Side-chain swaps in a minibinder against an XRE-family transcriptional regulator

The binder covers a largely helical, nonpolar surface of its target, a Caulobacteraceae transcriptional regulator with an XRE-family helix-turn-helix domain. Valine, leucine, phenylalanine and alanine make up much of this patch, with charged residues around its edge. The binder is a helical protein of 67 residues.

Target sequence: MGKTIYTGAQSVVAQCLIEARRKSGLTQVQVAALIDRPQSVISMIETGQRQVTVLEFVALMRAMGRDAAEAFATVADKIPENLEV

Starting binder: MSVEEMIRNFEGTEERLREFWRRIAGMSLTDFMLLAMELAGREMAKRIFRALVEWVDRNPEALNDPQ

In silico complex, binder last:
């Protein structure tokens, strides 16, 4: 039950990417092609089996026509703070 | 200068920022986000990431760099 902050944050990141792709009307195959990667890389990132890098996140958001900095800010706002501890 | 020190003292000298951005670009997004939030706070983490996006805009070859 503990140490799930990291796992929770990974899930928020993955969900952000899934939502961006859906709103753009793109399939995983199409997104992968835009950043010159195999489709399996996108699938693994979206399912949480692989972590997206900072650069990959920027590349993916740009490929989907989205503001990477705004997407990052939205993700950061969903991460719980631990100031109570 | 370590990534942690650069995050704590983010001020934007271009030469150090170039090496800083290359190191951050290869981190997992989750690792960077949690580290920056811990060291400098959520709002500063957002500002650092926005500056990285602006750096990528000025250096489009960064998107072709292998990690």
């Amino acid at each position: 039950m503990g140490k799930t902050i990291y796992t929770g944050a990974q899930s928020v990141v993955a969900q952000c990417l899934i939502e961006a792709r859906r709103k753009s009307g793109l399939t995983q195959v199409q997104v992968a092609a835009l950043i010159d990667r195999p489709q399996s890389v996108i699938s693994m990132i979206e399912t949480g089996q692989r972590q997206v890098t900072v650069l990959e996140f920027v590349a993916l958001m740009r490929a989907m026509g989205r503001d990477a900095a705004e997407a990052f800010a939205t993700v950061a706002d969903k991460i719980p703070e631990n100031l109570e501890v | 200068m370590s990534v942690e020190e650069m995050i704590r003292n983010f001020e934007g000298t271009e030469e150090r920022l170039r090496e800083f951005w290359r190191r951050i670009a290869g981190m997992s997004l989750t690792d960077f986000m949690l580290l920056a939030m811990e060291l400098a706070g959520r709002e500063m983490a957002k500002r650092i990431f926005r500056a990285l996006v602006e750096w990528v805009d000025r250096n489009p070859e960064a998107l072709n760099d292998p990690q």

Every structure and binding outcome described here is a computational prediction, and none has been measured.

In the starting model, binder Leu29, Phe32, Met33 and Phe49 gather around target Phe72, while backbone hydrogen bonds join binder Ala25, Met27 and Leu29 to target Leu55, Val54 and Val52, respectively. Each variant is built on, and compared with, the best design so far, called the incumbent. Swaps always refer to binder residues.

(1) Swapping Ala45 to His and Leu63 to Ile reduces predicted affinity for the target. In helix 4, histidine reaches target Phe72 and Ala76, where alanine only grazed Phe72. In helix 5, isoleucine keeps leucine's contact with target Leu55 but loses Ala59. Binder Arg42 also loses its salt bridge to target Glu81. Crowding by the histidine or a poorer fit of the isoleucine could be responsible, and the starting design remains the incumbent.

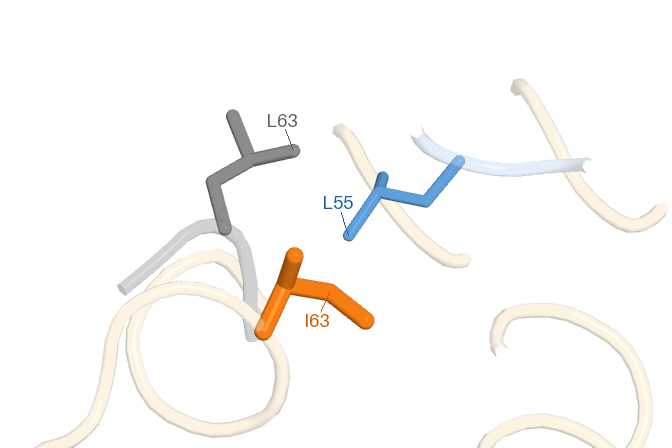
Leu63 to Ile beside target Leu55, with the old binder laid onto the new pose, the old side chain gray, the new one orange and target residues blue. The close-ups each come from a single predicted structure, whose polar contacts are dashed; the text goes by what most predictions agree on, which may be fewer bonds.

(2) The variant carrying Thr30 to Ser and Asp65 to Glu behaves as an improved binder in the prediction. Threonine in helix 3 lay against target Tyr6, Ala9 and Gln10, whereas serine touches only Ala9. Binder Leu34 gains target Ile5, and binder Asp31 loses its hydrogen bond to target Tyr6. Loop position 65 makes no stable contact with either side chain. Removing a methyl group may let helix 3 settle differently, but neither swap can be credited alone. Both are carried forward.

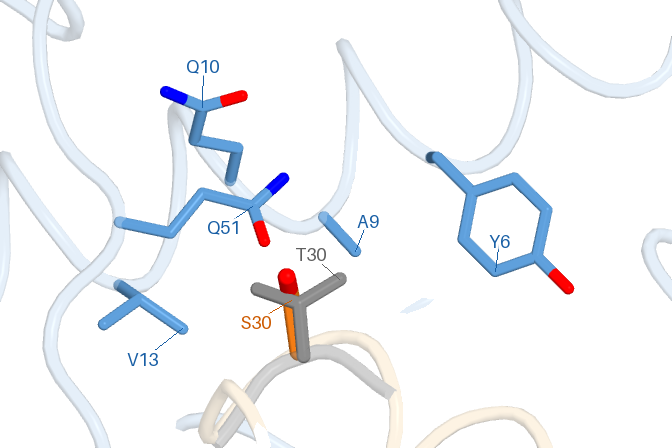
Thr30 to Ser with target Tyr6, Ala9, Gln10, Val13 and Gln51.

(3) Upon swapping Ala25 to Met, the complex is predicted to form about as readily as before. Both residues, in helix 2, touch target Leu55 and share a backbone hydrogen bond with it. That bond needs no particular side chain, which may explain why the extra length brings no benefit. Ala25 stays.

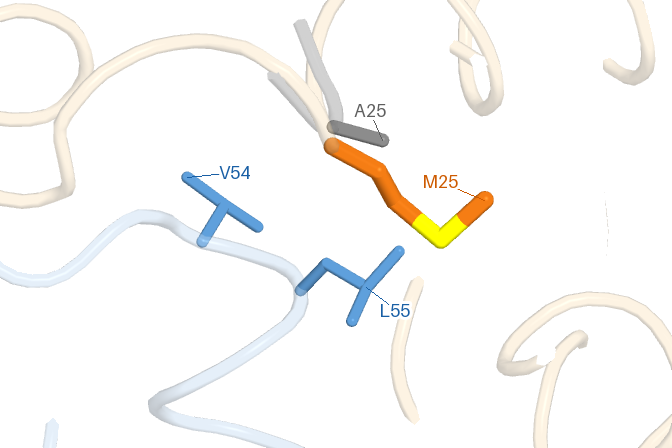
Ala25 to Met beside target Val54 and Leu55.

(4) The Leu29 to Lys swap is roughly neutral with respect to predicted affinity. Lysine retains this helix 3 position's contacts with target Val13, Val54, Phe57 and Phe72, and adds packing against Val52, to which the backbone remains hydrogen-bonded. Its methylene chain presumably stands in for leucine, although a charge would ordinarily be costly in such nonpolar surroundings. The incumbent is unchanged.

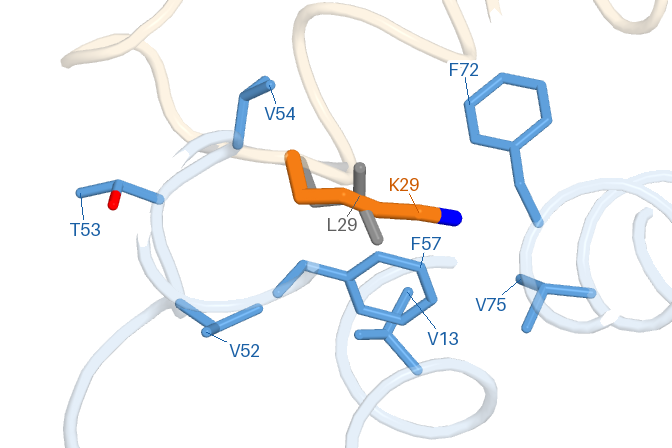
Leu29 to Lys among target Val13, Val52, Val54, Phe57 and Phe72.

(5) Variant Arg50 to Lys is modelled as a binder roughly equivalent to the incumbent. Either long, basic side chain in helix 4 rests on target Ala69, and binder Val53 loses its contact with that alanine at no evident cost. The guanidinium group appears dispensable, but the swap is not adopted.

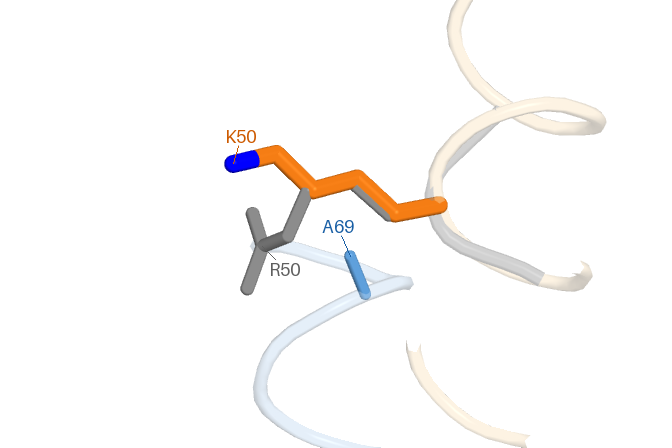
Arg50 to Lys beside target Ala69.

(6) With Met33 changed to Trp, the complex is expected to form less readily. Methionine in helix 3 fits among target Phe72, Val75, Ala76 and Ile79. Tryptophan loses Val75, and binder Met37 and Arg42 also give up contacts. A rigid indole probably follows this surface less well than a flexible chain, and Met33 is retained.

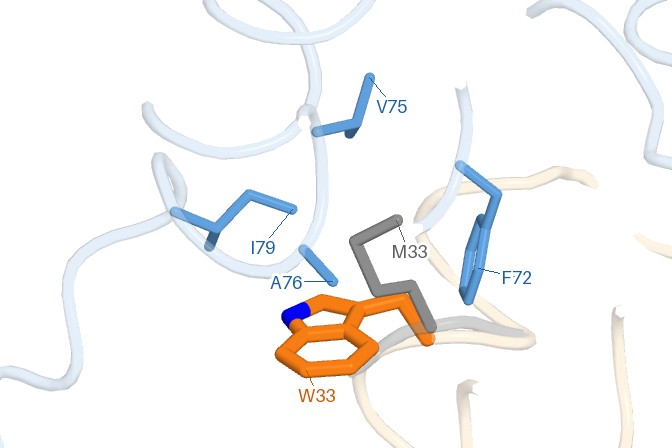
Met33 to Trp among target Phe72, Val75, Ala76 and Ile79.

(7) Swapping Arg42 to Trp and Phe49 to Lys, both in helix 4, sharply reduces predicted affinity. Arginine formed a salt bridge with target Glu81 and hydrogen bonds to the backbone of Ala76 and Ile79; tryptophan merely lies against Ala76 and Pro80. Phenylalanine spanned target Val54, Phe57, Val58, Ala68, Ala69 and Phe72, of which lysine keeps only Phe72. Polar anchoring and nonpolar packing disappear together, so their costs cannot be separated here. Neither swap is kept.

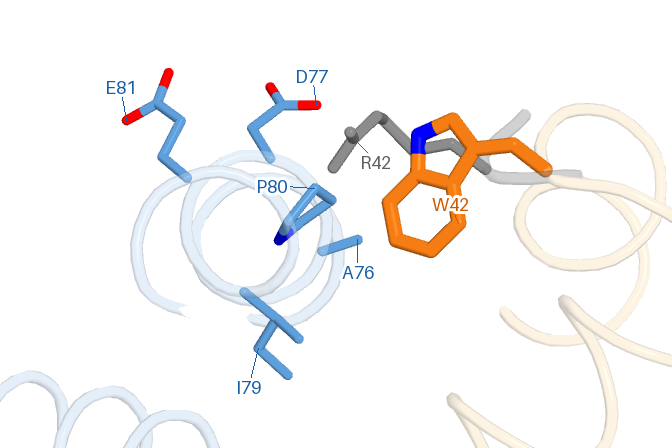
Arg42 to Trp near target Ala76, Ile79, Pro80 and Glu81.

(8) Variant Arg42 to Met is predicted to bind about as well as the incumbent. Methionine touches target Ala76 and Asp77 but forms none of arginine's polar bonds. These bonds may contribute little, or their loss may be offset because binder Glu43 no longer sits near the like charge of target Asp77. Arg42 stays.

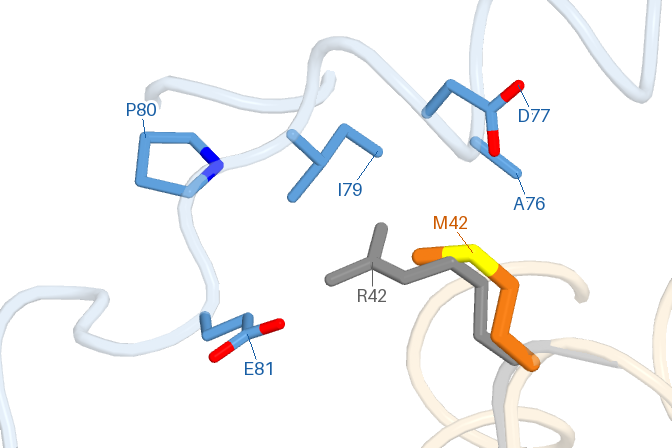
Arg42 to Met near target Ala76, Asp77 and Glu81.

(9) After Ile24 is swapped to Leu, the modelled complex forms less readily. Both isomers in helix 2 only brush target Val54, and the one contact lost is between binder Arg42 and target Glu81. The contacts offer little explanation, though altered branching might disturb the binder's own packing. Isoleucine is retained.

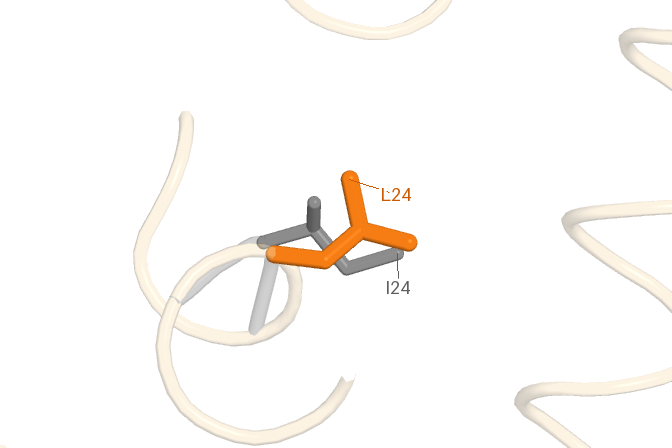
Ile24 to Leu, with no target residue close enough to be drawn.

(10) Together, Ser28 to Lys and Leu29 to Val leave predicted affinity essentially unchanged. Lysine in the loop still touches target Gln51 but lacks serine's hydrogen bond to it. Valine preserves leucine's nonpolar contacts and the backbone bond to target Val52, again suggesting latitude at position 29. The incumbent stands.

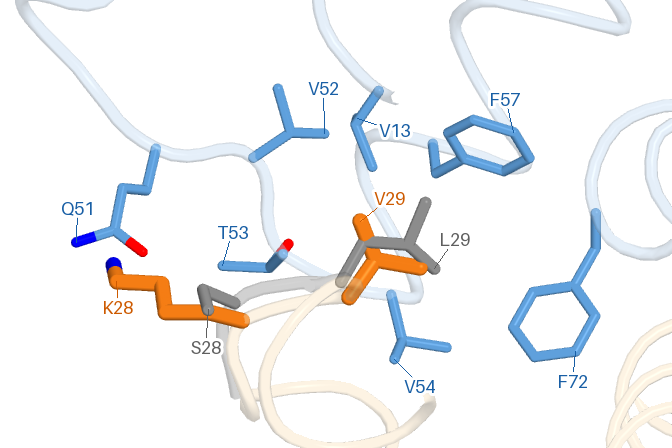
Leu29 to Val and Ser28 to Lys with target Val13, Gln51, Val52, Val54, Phe57 and Phe72.

(11) The variant combining Phe32 to Tyr and Lys46 to Arg is modelled as a compromised binder. Tyrosine in helix 3 keeps the contacts with target Val54 and Phe72 but brings a hydroxyl to a nonpolar site. Arginine in helix 4 keeps target Ala73 and gains Phe72, yet loses lysine's salt bridge to Asp77. Either change could account for the decline, and both are discarded.

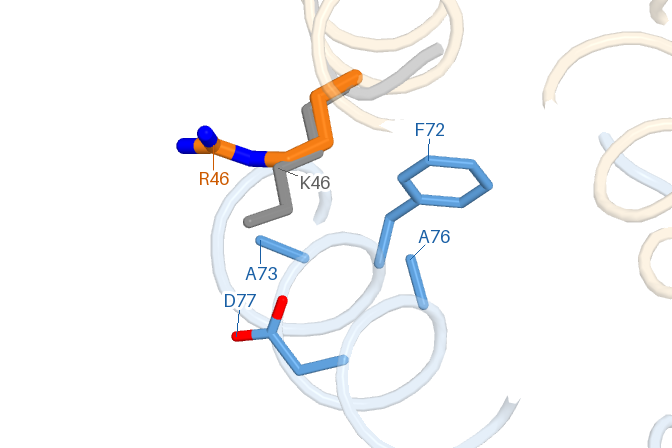
Lys46 to Arg near target Phe72, Ala73, Ala76 and Asp77.

(12) Upon swapping Glu38 to Asn and Phe49 to Lys, the complex is predicted to form far less readily. Position 38 in helix 3 has no lasting target contact before or after. Lys49 touches target Phe72 and hydrogen-bonds to its backbone, but abandons the rest of the ring's nonpolar patch. Because both variants containing Lys49 fall steeply, loss of Phe49 is the likely cause, although that swap is not tested alone. The incumbent is retained.

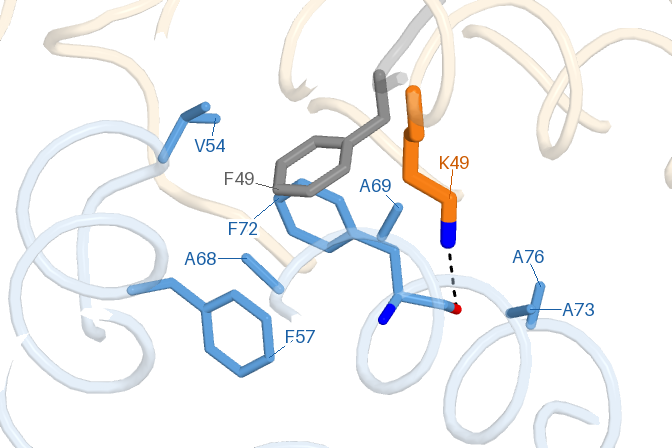
Phe49 to Lys with target Val54, Phe57, Ala68, Ala69 and Phe72.

(13) The Glu38 to Asp swap has no clear effect on computed affinity. The shorter side chain keeps its charge and, like glutamate, does not steadily engage the target, which probably explains the tolerance. Binder Leu34 loses target Ile5 without apparent penalty. Glu38 stays.

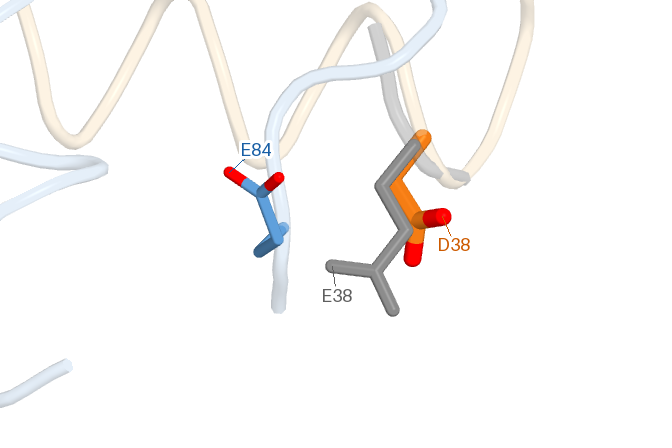
Glu38 to Asp near target Glu84.

(14) Variant Arg50 to Tyr behaves in the model much like the incumbent. The ring rests on target Ala69, as arginine and lysine do, suggesting that this contact requires no positive charge. The swap is not carried forward.

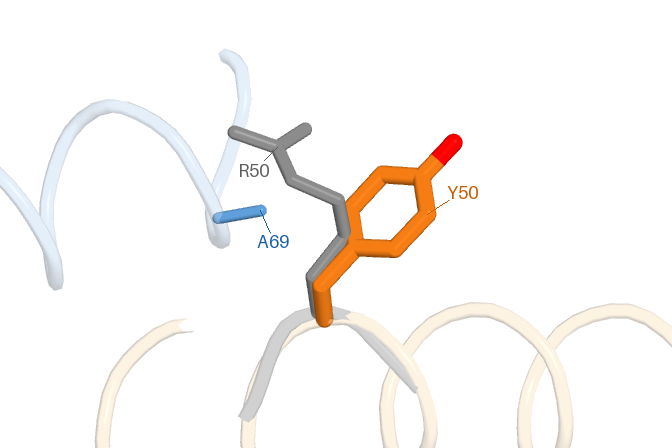
Arg50 to Tyr beside target Ala69.

(15) With Arg42 cut back to Ala, the complex is expected to form about as readily. All of the position's stable target contacts vanish, and, as with methionine, binder Glu43 is no longer close to target Asp77. Arginine's extensive bonding thus seems to give little net benefit, though it remains in the incumbent.

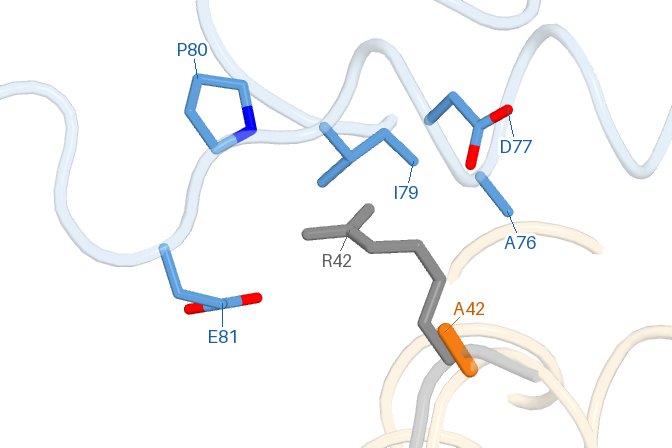
Arg42 to Ala near target Ala76, Ile79 and Glu81.

(16) The Trp55 to Tyr swap enhances predicted affinity. Neither ring at this helix 4 position makes steady target contact, but binder Trp21 now lies against target Val54, Leu55 and Val58. The smaller ring may let helix 2 seat better. However, Trp21 also makes these contacts in the neutral Leu29 to Lys variant, so they cannot fully explain the gain. Tyr55 is adopted.

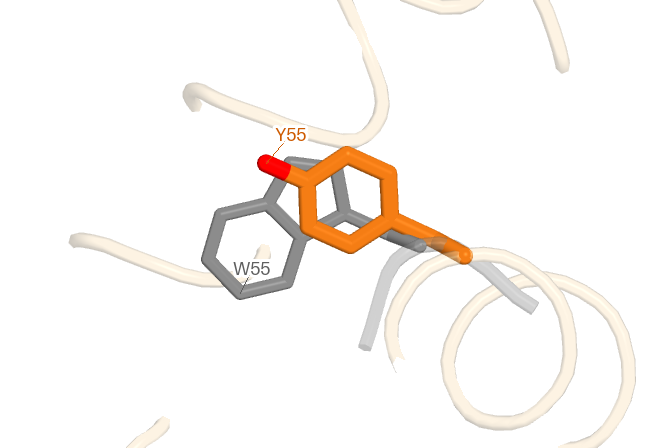
Trp55 to Tyr, with no target residue near enough to be shown.

The best design overall carries Thr30 to Ser, Asp65 to Glu and Trp55 to Tyr. It is predicted to bind far better than the starting design, and its interface is modelled with confidence.

Final binder: MSVEEMIRNFEGTEERLREFWRRIAGMSLSDFMLLAMELAGREMAKRIFRALVEYVDRNPEALNEPQ

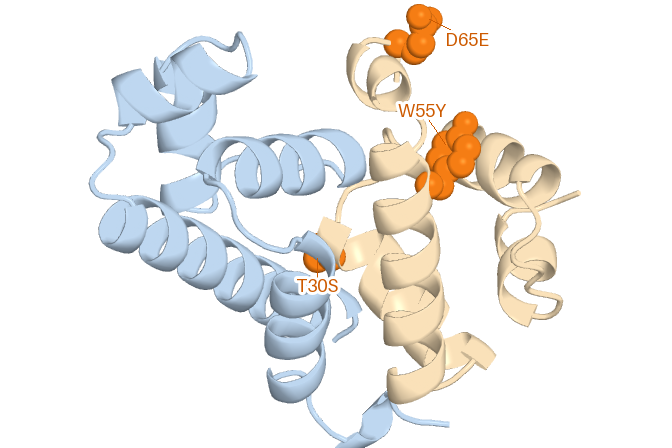
The final complex, with the target pale blue, the binder pale orange and the side chains that differ from the start as orange spheres.

For this target, the predictions favor close nonpolar packing around its Phe72, Phe57, Val54 and Val58. Binder position 49 appears to need a large hydrophobic ring, and position 33 prefers flexible methionine to tryptophan. Binder Phe32 and Trp21 extend this surface, while position 29 accepts several side chains that preserve its packing and backbone bond. At the edge, binder Lys46 paired with target Asp77 is worth keeping, whereas binder positions 25, 38, 42 and 50 tolerate the single swaps tried.

The predictions also favor Ser30 together with Glu65, and Tyr55, so binder residues without direct target contact deserve attention. They argue most strongly against lysine at binder position 49, and also against Trp33, Leu24 and the pairs His45 with Ile63 and Tyr32 with Arg46.